# A helical minibinder against the immunity protein CdiI

A phenylalanine on a surface loop, followed directly by two acidic residues, is the landmark of this site on CdiI, a ribonuclease toxin immunity protein from an unclassified Comamonas. The binder was an 86-residue miniprotein that met the target mainly through two helices. Nothing here was measured at the bench: structures and binding effects alike are computational predictions.

Target sequence: MDFPIVLCNDFFPAQAFFNSMKDRDFISTLEEFAKGIGRGFDDAVCEFPGELVSEDQPFKGVKFYLFEDEVVLSKLDFLRVLEEACLIYIARHPGDRIRIEELLGLIEVRNDIFNDTGGK

Starting binder: QNYEGFTEEEVEADIASVHIRRAYGEEGLPGALEHRVERLRAAGKSPEEVEEARRRFNRDARGMFERMYEELDALLEALEEARAAQ

In silico complex, binder last:
């Protein structure tokens, strides 16, 4: 099962991430997002600023990469994509609506997970 | 991925997911490569640097598909094991 999310070419690594995610991983992925922790599915990887080590380049938002390609989505763009993914998941799993809405709300209210704290 | 302990339903869902992911990769990766090439040219990279980047992208994409096929093989074995445990 995939997510037929179509994004602009600049966002292809984010598109690859969400379209590579299996349904059985969706809720646990949102739980990690609420902690500012990314994940990888095959070659598509999602990374939050709090995961950087001191030598990495800082960023604000959420980084997605596929192979050598990277893109950083702003909080706003990330949430728009995530909300679309949530709607698609809920349509296939309506019994999970309450939990998904709870997790999305936890992610939306946090600004700290999208900001670089210097890996310090 | 280790599929030990997966139910038949879980394994079948993962098989379907890999097939959909493969098809989506086949449709989208060519455009992603051309977009990367455009960015490198706009950044002033030489033709030789662009062609090397194209070779690396294609190698990475081939590796990704090879891992998908390895995953399918493991899932088919896991499916047989799940059915035998019934």
């Amino acid at each position: 099962m995939d997510f037929p999310i179509v994004l602009c070419n600049d966002f292809f690594p984010a598109q690859a991430f969400f379209n590579s995610m299996k349904d059985r991983d969706f809720i646990s992925t949102l739980e990690e997002f609420a902690k500012g922790i990314g994940r990888g599915f095959d070659d598509a990887v999602c990374e939050f600023p709090g995961e950087l080590v001191s030598e990495d380049q800082p960023f604000k938002g959420v980084k997605f990469y596929l192979f050598e390609d990277e893109v950083v989505l702003s909080k706003l763009d990330f949430l728009r994509v995530l909300e679309e993914a949530c709607l698609i998941y809920i349509a296939r799993h309506p019994g999970d609506r309450i939990r998904i809405e709870e997790l999305l709300g936890l992610i939306e209210v946090r600004n700290d997970i999208f900001n670089d704290t210097g890996g310090k | 991925q280790n599929y030990e302990g997966f139910t038949e339903e879980e394994v079948e869902a993962d098989i379907a997911s890999v097939h959909i992911r493969r098809a989506y990769g086949e449709e989208g990766l060519p455009g992603a490569l051309e977009h990367r090439v455009e960015r490198l040219r706009a950044a002033g990279k030489s033709p030789e640097e662009v062609e090397e980047a194209r070779r690396r992208f294609n190698r990475d994409a081939r590796g990704m598909f090879e891992r998908m096929y390895e995953e399918l093989d493991a899932l088919l074995e896991a499916l047989e094991e799940a059915r035998a445990a019934q």

In the starting model, binder helix 2 lay against that phenylalanine, target F67, and the nearby carboxylates. Helix 1 ran past target K22, F12 and D10, and the binder's N-terminal loop reached target R24. Each mutant was made from the working design, the best up to that point, and compared with it.

## The target's F67–D69 segment

F57I was computed to be strongly unfavorable. Binder F57, on helix 2, had rested against target F67, and with isoleucine there the binder could not be placed reliably. A shorter, β-branched side chain probably could not reproduce the broad contact between two aromatic residues.

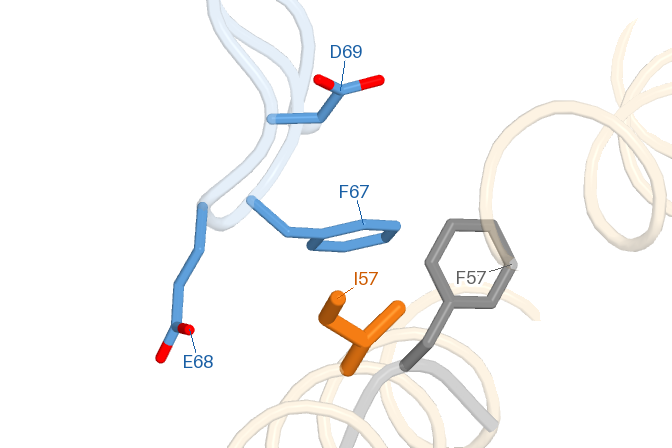
F57I beside target F67, E68 and D69, with the old side chain in gray, the new one in orange and target residues in blue. Here and below, any dashes link polar atoms that lie close in one sampled model; the text goes by what most predictions agree on, which may be fewer bonds.

R36N was predicted to destabilize the complex severely. From helix 1, the arginine had formed salt bridges with target E68 and D69, whereas the mutant had no dependable pose. Asparagine has neither the charge nor the reach of arginine, and either shortfall could matter opposite an acidic pair.

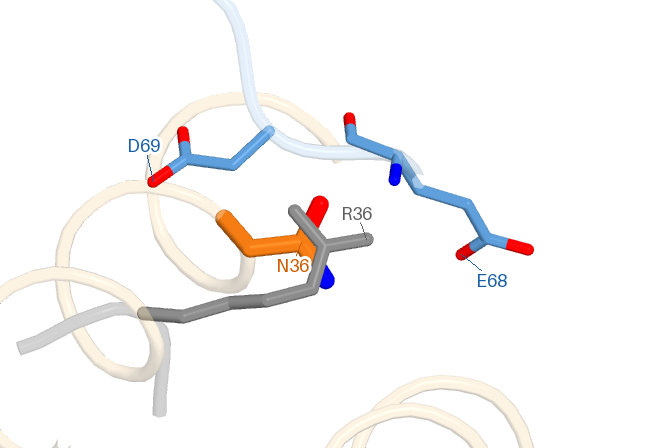
R36N with target E68 and D69.

## The N-terminal loop and helix 1

Y3L was far inferior by the score. Binder Y3, in the N-terminal loop, had only grazed target K22, yet the leucine version gave no convincing complex. So marginal a contact does not explain the result.

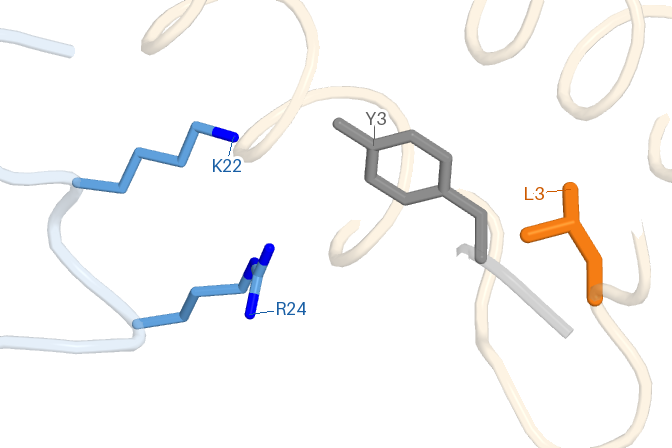
Y3L laid onto the earlier design's pose, near target K22 and R24.

Y24F was computed to be favorable and became the working design. The tyrosine on helix 1 had touched only target Q15, while the phenylalanine lay against F3, F12, Q15, A16 and N19. Removing the hydroxyl apparently let the ring settle into a partly hydrophobic patch, where burying a polar group would have carried a cost.

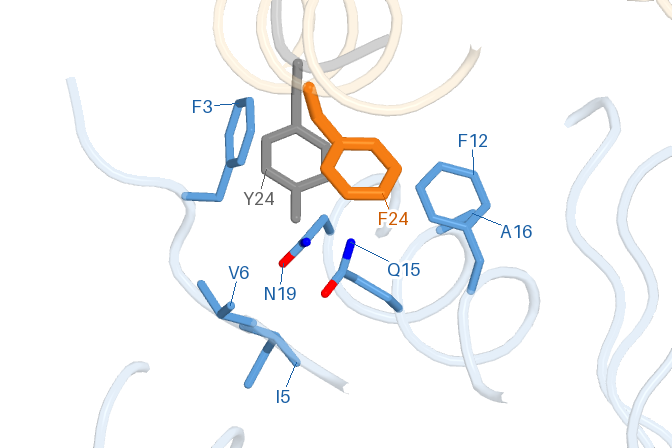
Y24F among target F3, F12, Q15, A16 and N19.

For R21E, the prediction was a large destabilization. Binder R21, on helix 1, had leaned on target S20 with its charge close to K22, so a glutamate might have looked helpful. Instead, E21 found no lasting partner and the pose shifted, separating binder D14, F24 and L29 from their packing against target K22, Q15 and F12, respectively. The acidic residues around the site may have counted for more than the one lysine.

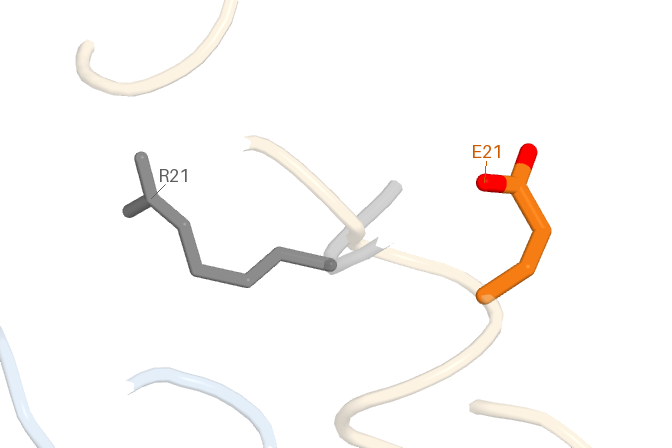
R21E with the old binder laid onto the new pose, and no target residue close enough to be drawn.

## Around target R24 and the acidic segment

F6D+D14Y+R39K was computed to be highly unfavorable. Binder F6 had covered target R24, D14 had paired with K22 and R24, and R39 had paired with D69. No credible pose remained. The lysine preserved a charge, while the other replacements removed a ring and a carboxylate from the target's basic patch, but their separate effects could not be resolved.

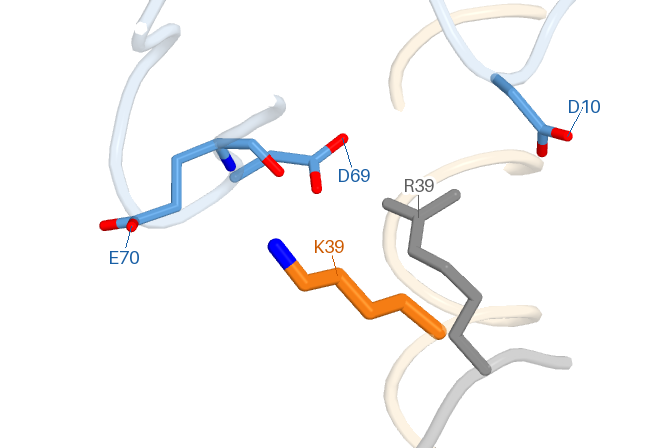
R39K from this mutant, laid onto the earlier design's pose, with target D10, D69 and E70.

By the score, R56I was greatly inferior. The arginine on helix 2 had lain along target E68 and formed a salt bridge with it, and the mutant's placement was uncertain. A branched hydrocarbon may be a poor neighbor for a carboxylate, although this mutant could not distinguish the effects of shape, polarity and charge.

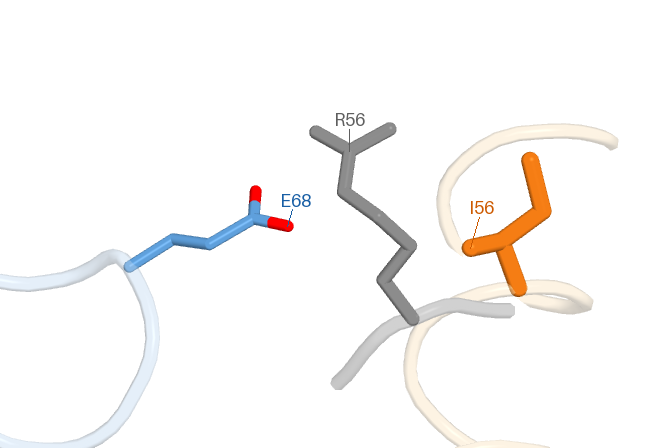
R56I next to target E68.

F6W was predicted to stabilize the complex substantially and was carried forward. Like the phenylalanine, the tryptophan in the binder's loop sat against target R24, and its larger, electron-rich ring plausibly made a better partner for the guanidinium group. Other contacts adjusted too: binder S17 touched target K22, R21 gained a salt bridge to D42, and M64 reached D42, while R67 lost its bridge to that aspartate.

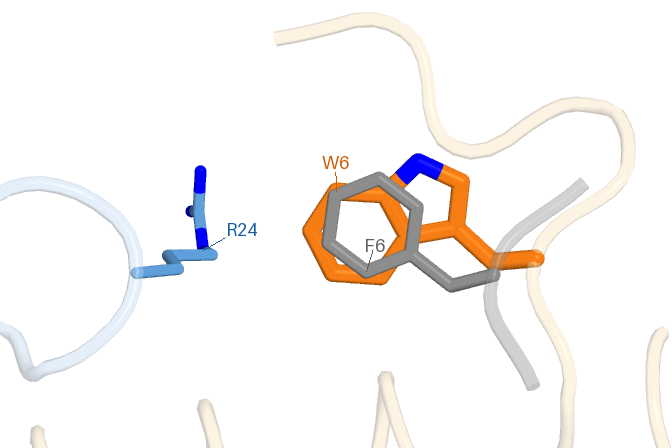
F6W against target R24.

## Across both helices and the connecting loop

D73E was computed to be very unfavorable, conservative as it was. Binder D73, on helix 2, had no persistent target contact, yet adding a methylene left the complex without a reliable pose. The contacts offered no explanation.

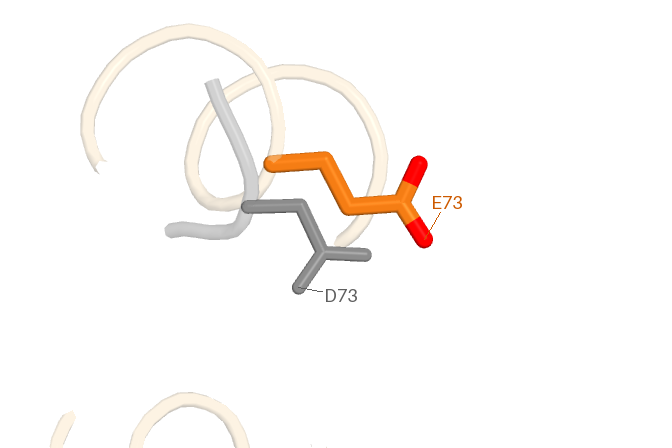
D73E, with no target residue close enough to be drawn.

The combination D14N+L29A+R67N was far inferior by the score. Binder D14 had bridged target K22 and R24, L29 had touched F12, and R67 had paired with D43. The replacements neutralized two charges and trimmed a hydrophobic side chain, and the binder no longer docked convincingly. Any of the three could have contributed.

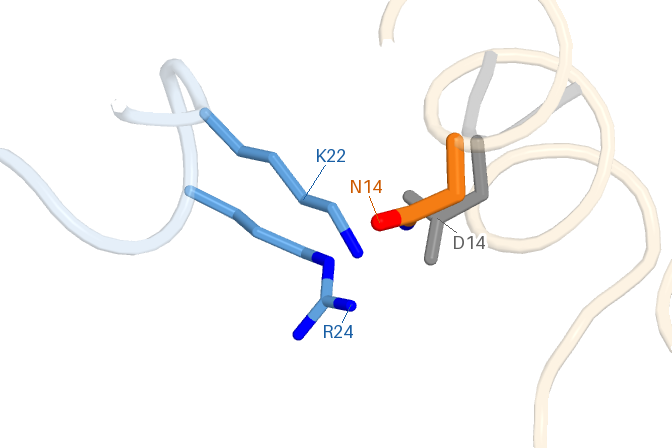
D14N from this mutant, laid onto the earlier design's pose, with target K22 and R24.

K45L was computed to be essentially neutral and was not retained. Neither side chain, in the loop between the binder's helices, made sustained contact with the target, which fits the indifference to charge there.

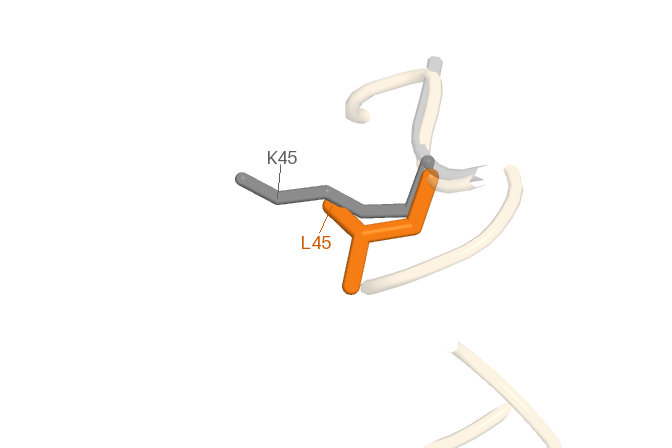
K45L, with no target residue within drawing range.

I20F+H35R+M64L was predicted to destabilize the complex greatly. On helix 1, I20 had touched target M1, and H35 had lain against N9 and hydrogen-bonded to D10. On helix 2, M64 had spanned D42, D43 and F67. The mutant lacked a trustworthy pose; added bulk at 20 or 35, or branching at 64, might have spoiled the fit, but none was isolated.

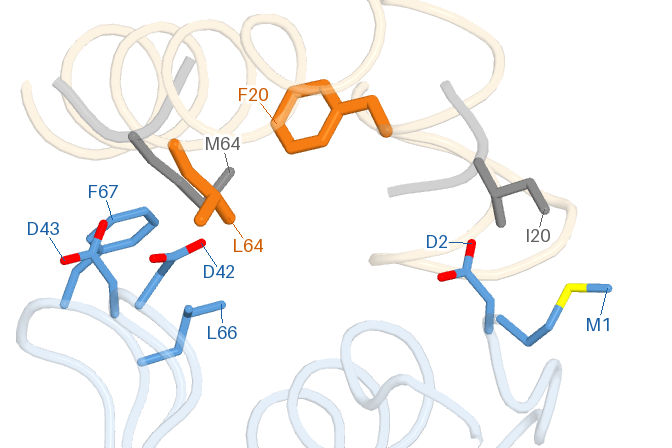
M64L and I20F with target M1, D2, D42, D43, L66 and F67.

## Helix 2 over target F67 and D42

A61R+M64H+M68K was computed to be strongly unfavorable. Binder A61 and M64 had both met target F67, with M64 also touching D42 and D43 and M68 just brushing D42. Positive charge might seem suited to those aspartates, but no well-defined complex emerged. Together, the replacements may have crowded F67 and stripped away its nonpolar surroundings.

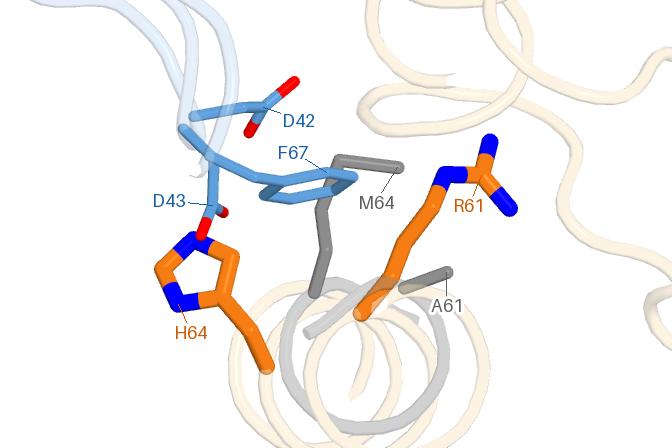
M64H and A61R laid onto the earlier design's pose, with target D42, D43 and F67.

D60S was about level by the score and was not adopted. Serine kept the binder's contact with target F67 and removed a negative charge near E68. That apparent repulsion seems to have cost little.

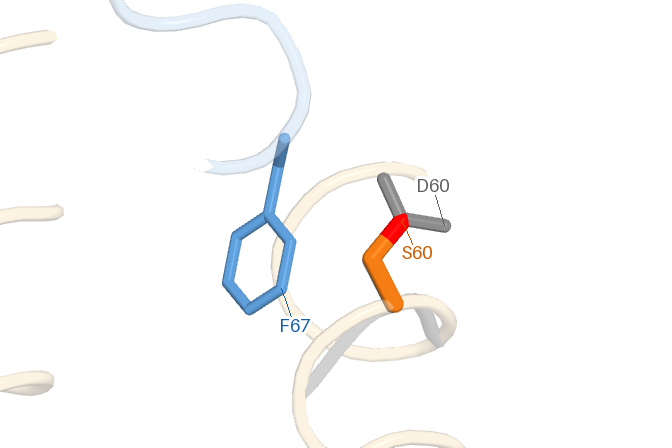
D60S beside target F67.

## The middle of helix 1

I20H+G25H+G28S was superior by the score and became the working design. Binder position 20 exchanged its contact with target M1 for packing and a hydrogen bond to D2. H25 hydrogen-bonded to S20 and D42, where glycine had made no regular contact, and S28 settled against F12, which glycine had only skimmed. Binder S17 lost contact with target K22. Histidines can donate hydrogen bonds to carboxylates, and replacing glycines may have steadied the helix, but the credit belongs to the set.

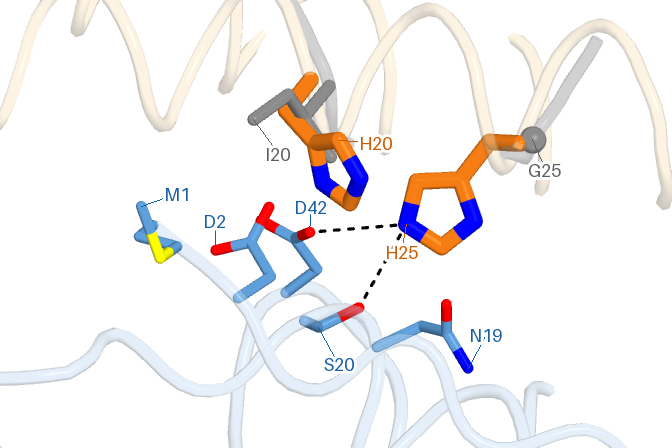
I20H and G25H with target M1, D2, N19, S20 and D42.

## The polar margins

R56E left predicted stability about unchanged and was not kept. Binder E56 still lay along target E68, now with like charges close together. Binder R36 switched its salt bridge from E68 to D69, S17 regained K22, and F24 lost F12. The bridge from position 56 thus looked dispensable here. Isoleucine may have fared badly through its branching or hydrophobicity, though it was tried in an earlier design.

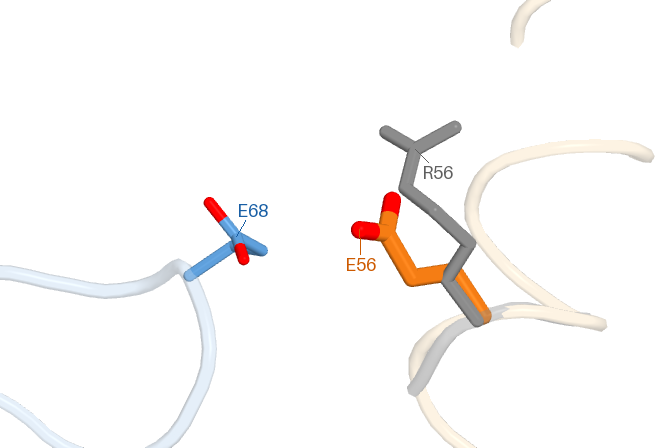
R56E next to target E68.

R67G was computed to make little difference, and the arginine stayed. Glycine gave up this helix 2 position's salt bridge to target D43 and made no other contact. That ion pair probably contributed little, perhaps because water competes well for such charges.

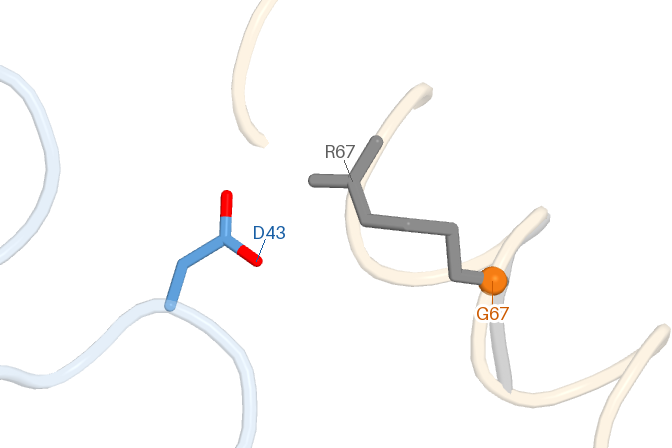
R67G near target D43.

R21W was computed to be unfavorable. The tryptophan touched and hydrogen-bonded to target S20 but gave up the arginine's salt bridge to D42. Binder H25 lost its hydrogen bonds to S20 and D42, and M64 lost D42. New contacts from binder S17 to K22 and R36 to D69 evidently did not compensate. Taken with R21E, this suggested that a flexible, positive side chain suits the space near target D42.

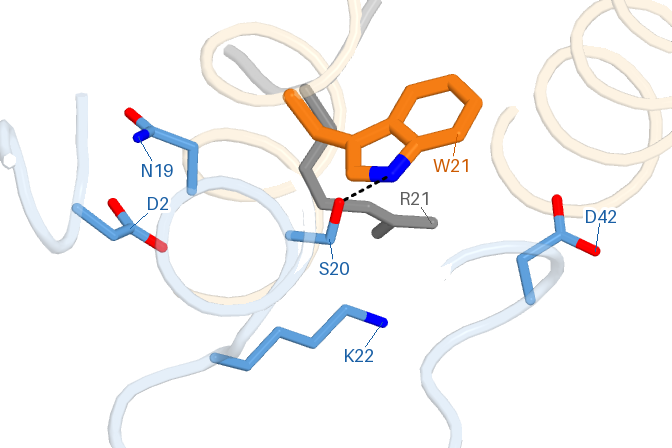
R21W with target D2, N19, S20, K22 and D42.

H35Y was neither superior nor inferior by the score, so the histidine remained. Tyrosine preserved the contact with target N9 and the hydrogen bond to D10, and added packing against D10, while binder R36 gained a bridge to D69. Either ring, each with a hydrogen-bond donor, seemed adequate.

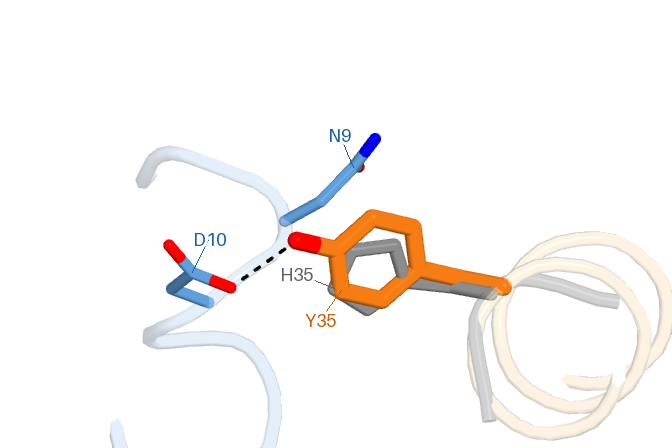
H35Y with target N9 and D10.

## What the CdiI surface favors

The best design carried F6W+I20H+Y24F+G25H+G28S. It was far superior to the start by the score, and its interface was predicted with confidence.

Final binder: QNYEGWTEEEVEADIASVHHRRAFHEESLPGALEHRVERLRAAGKSPEEVEEARRRFNRDARGMFERMYEELDALLEALEEARAAQ

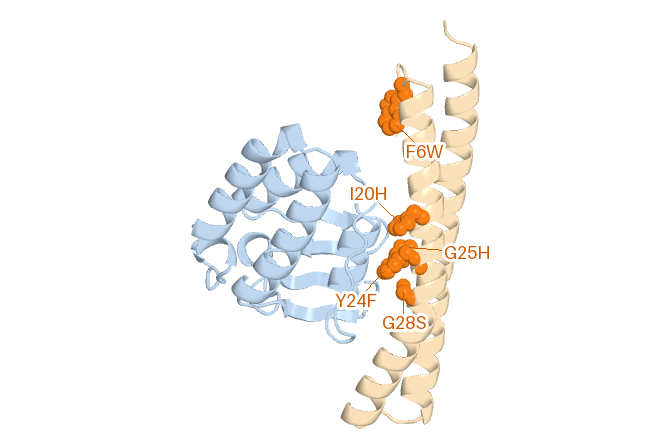
The whole final complex, with the target in pale blue, the binder in pale orange and side chains that differ from the start as orange spheres.

The predictions favored aromatic rings at three binder positions: tryptophan at 6 against target R24, phenylalanine at 24 in the patch around target F12 and A16, and phenylalanine at 57 against target F67. They also favored arginine at 21, near target D42, and at 36, facing E68 and D69. Histidines at 20 and 25, bonding to target D2, S20 and D42, were favored as a group with serine at 28.

Binder D14 at the basic patch, L29 against target F12, and A61 and M64 against F67 seem worth preserving, although they were changed only in combinations. There was more latitude at binder positions 35, 45, 60 and 67, and position 56 accepted either charge.

The models argued against isoleucine at 56 or 57, asparagine at 36, and glutamate or tryptophan at 21. They also disfavored Y3L and D73E, so a residue with little or no target contact could not be assumed free to change.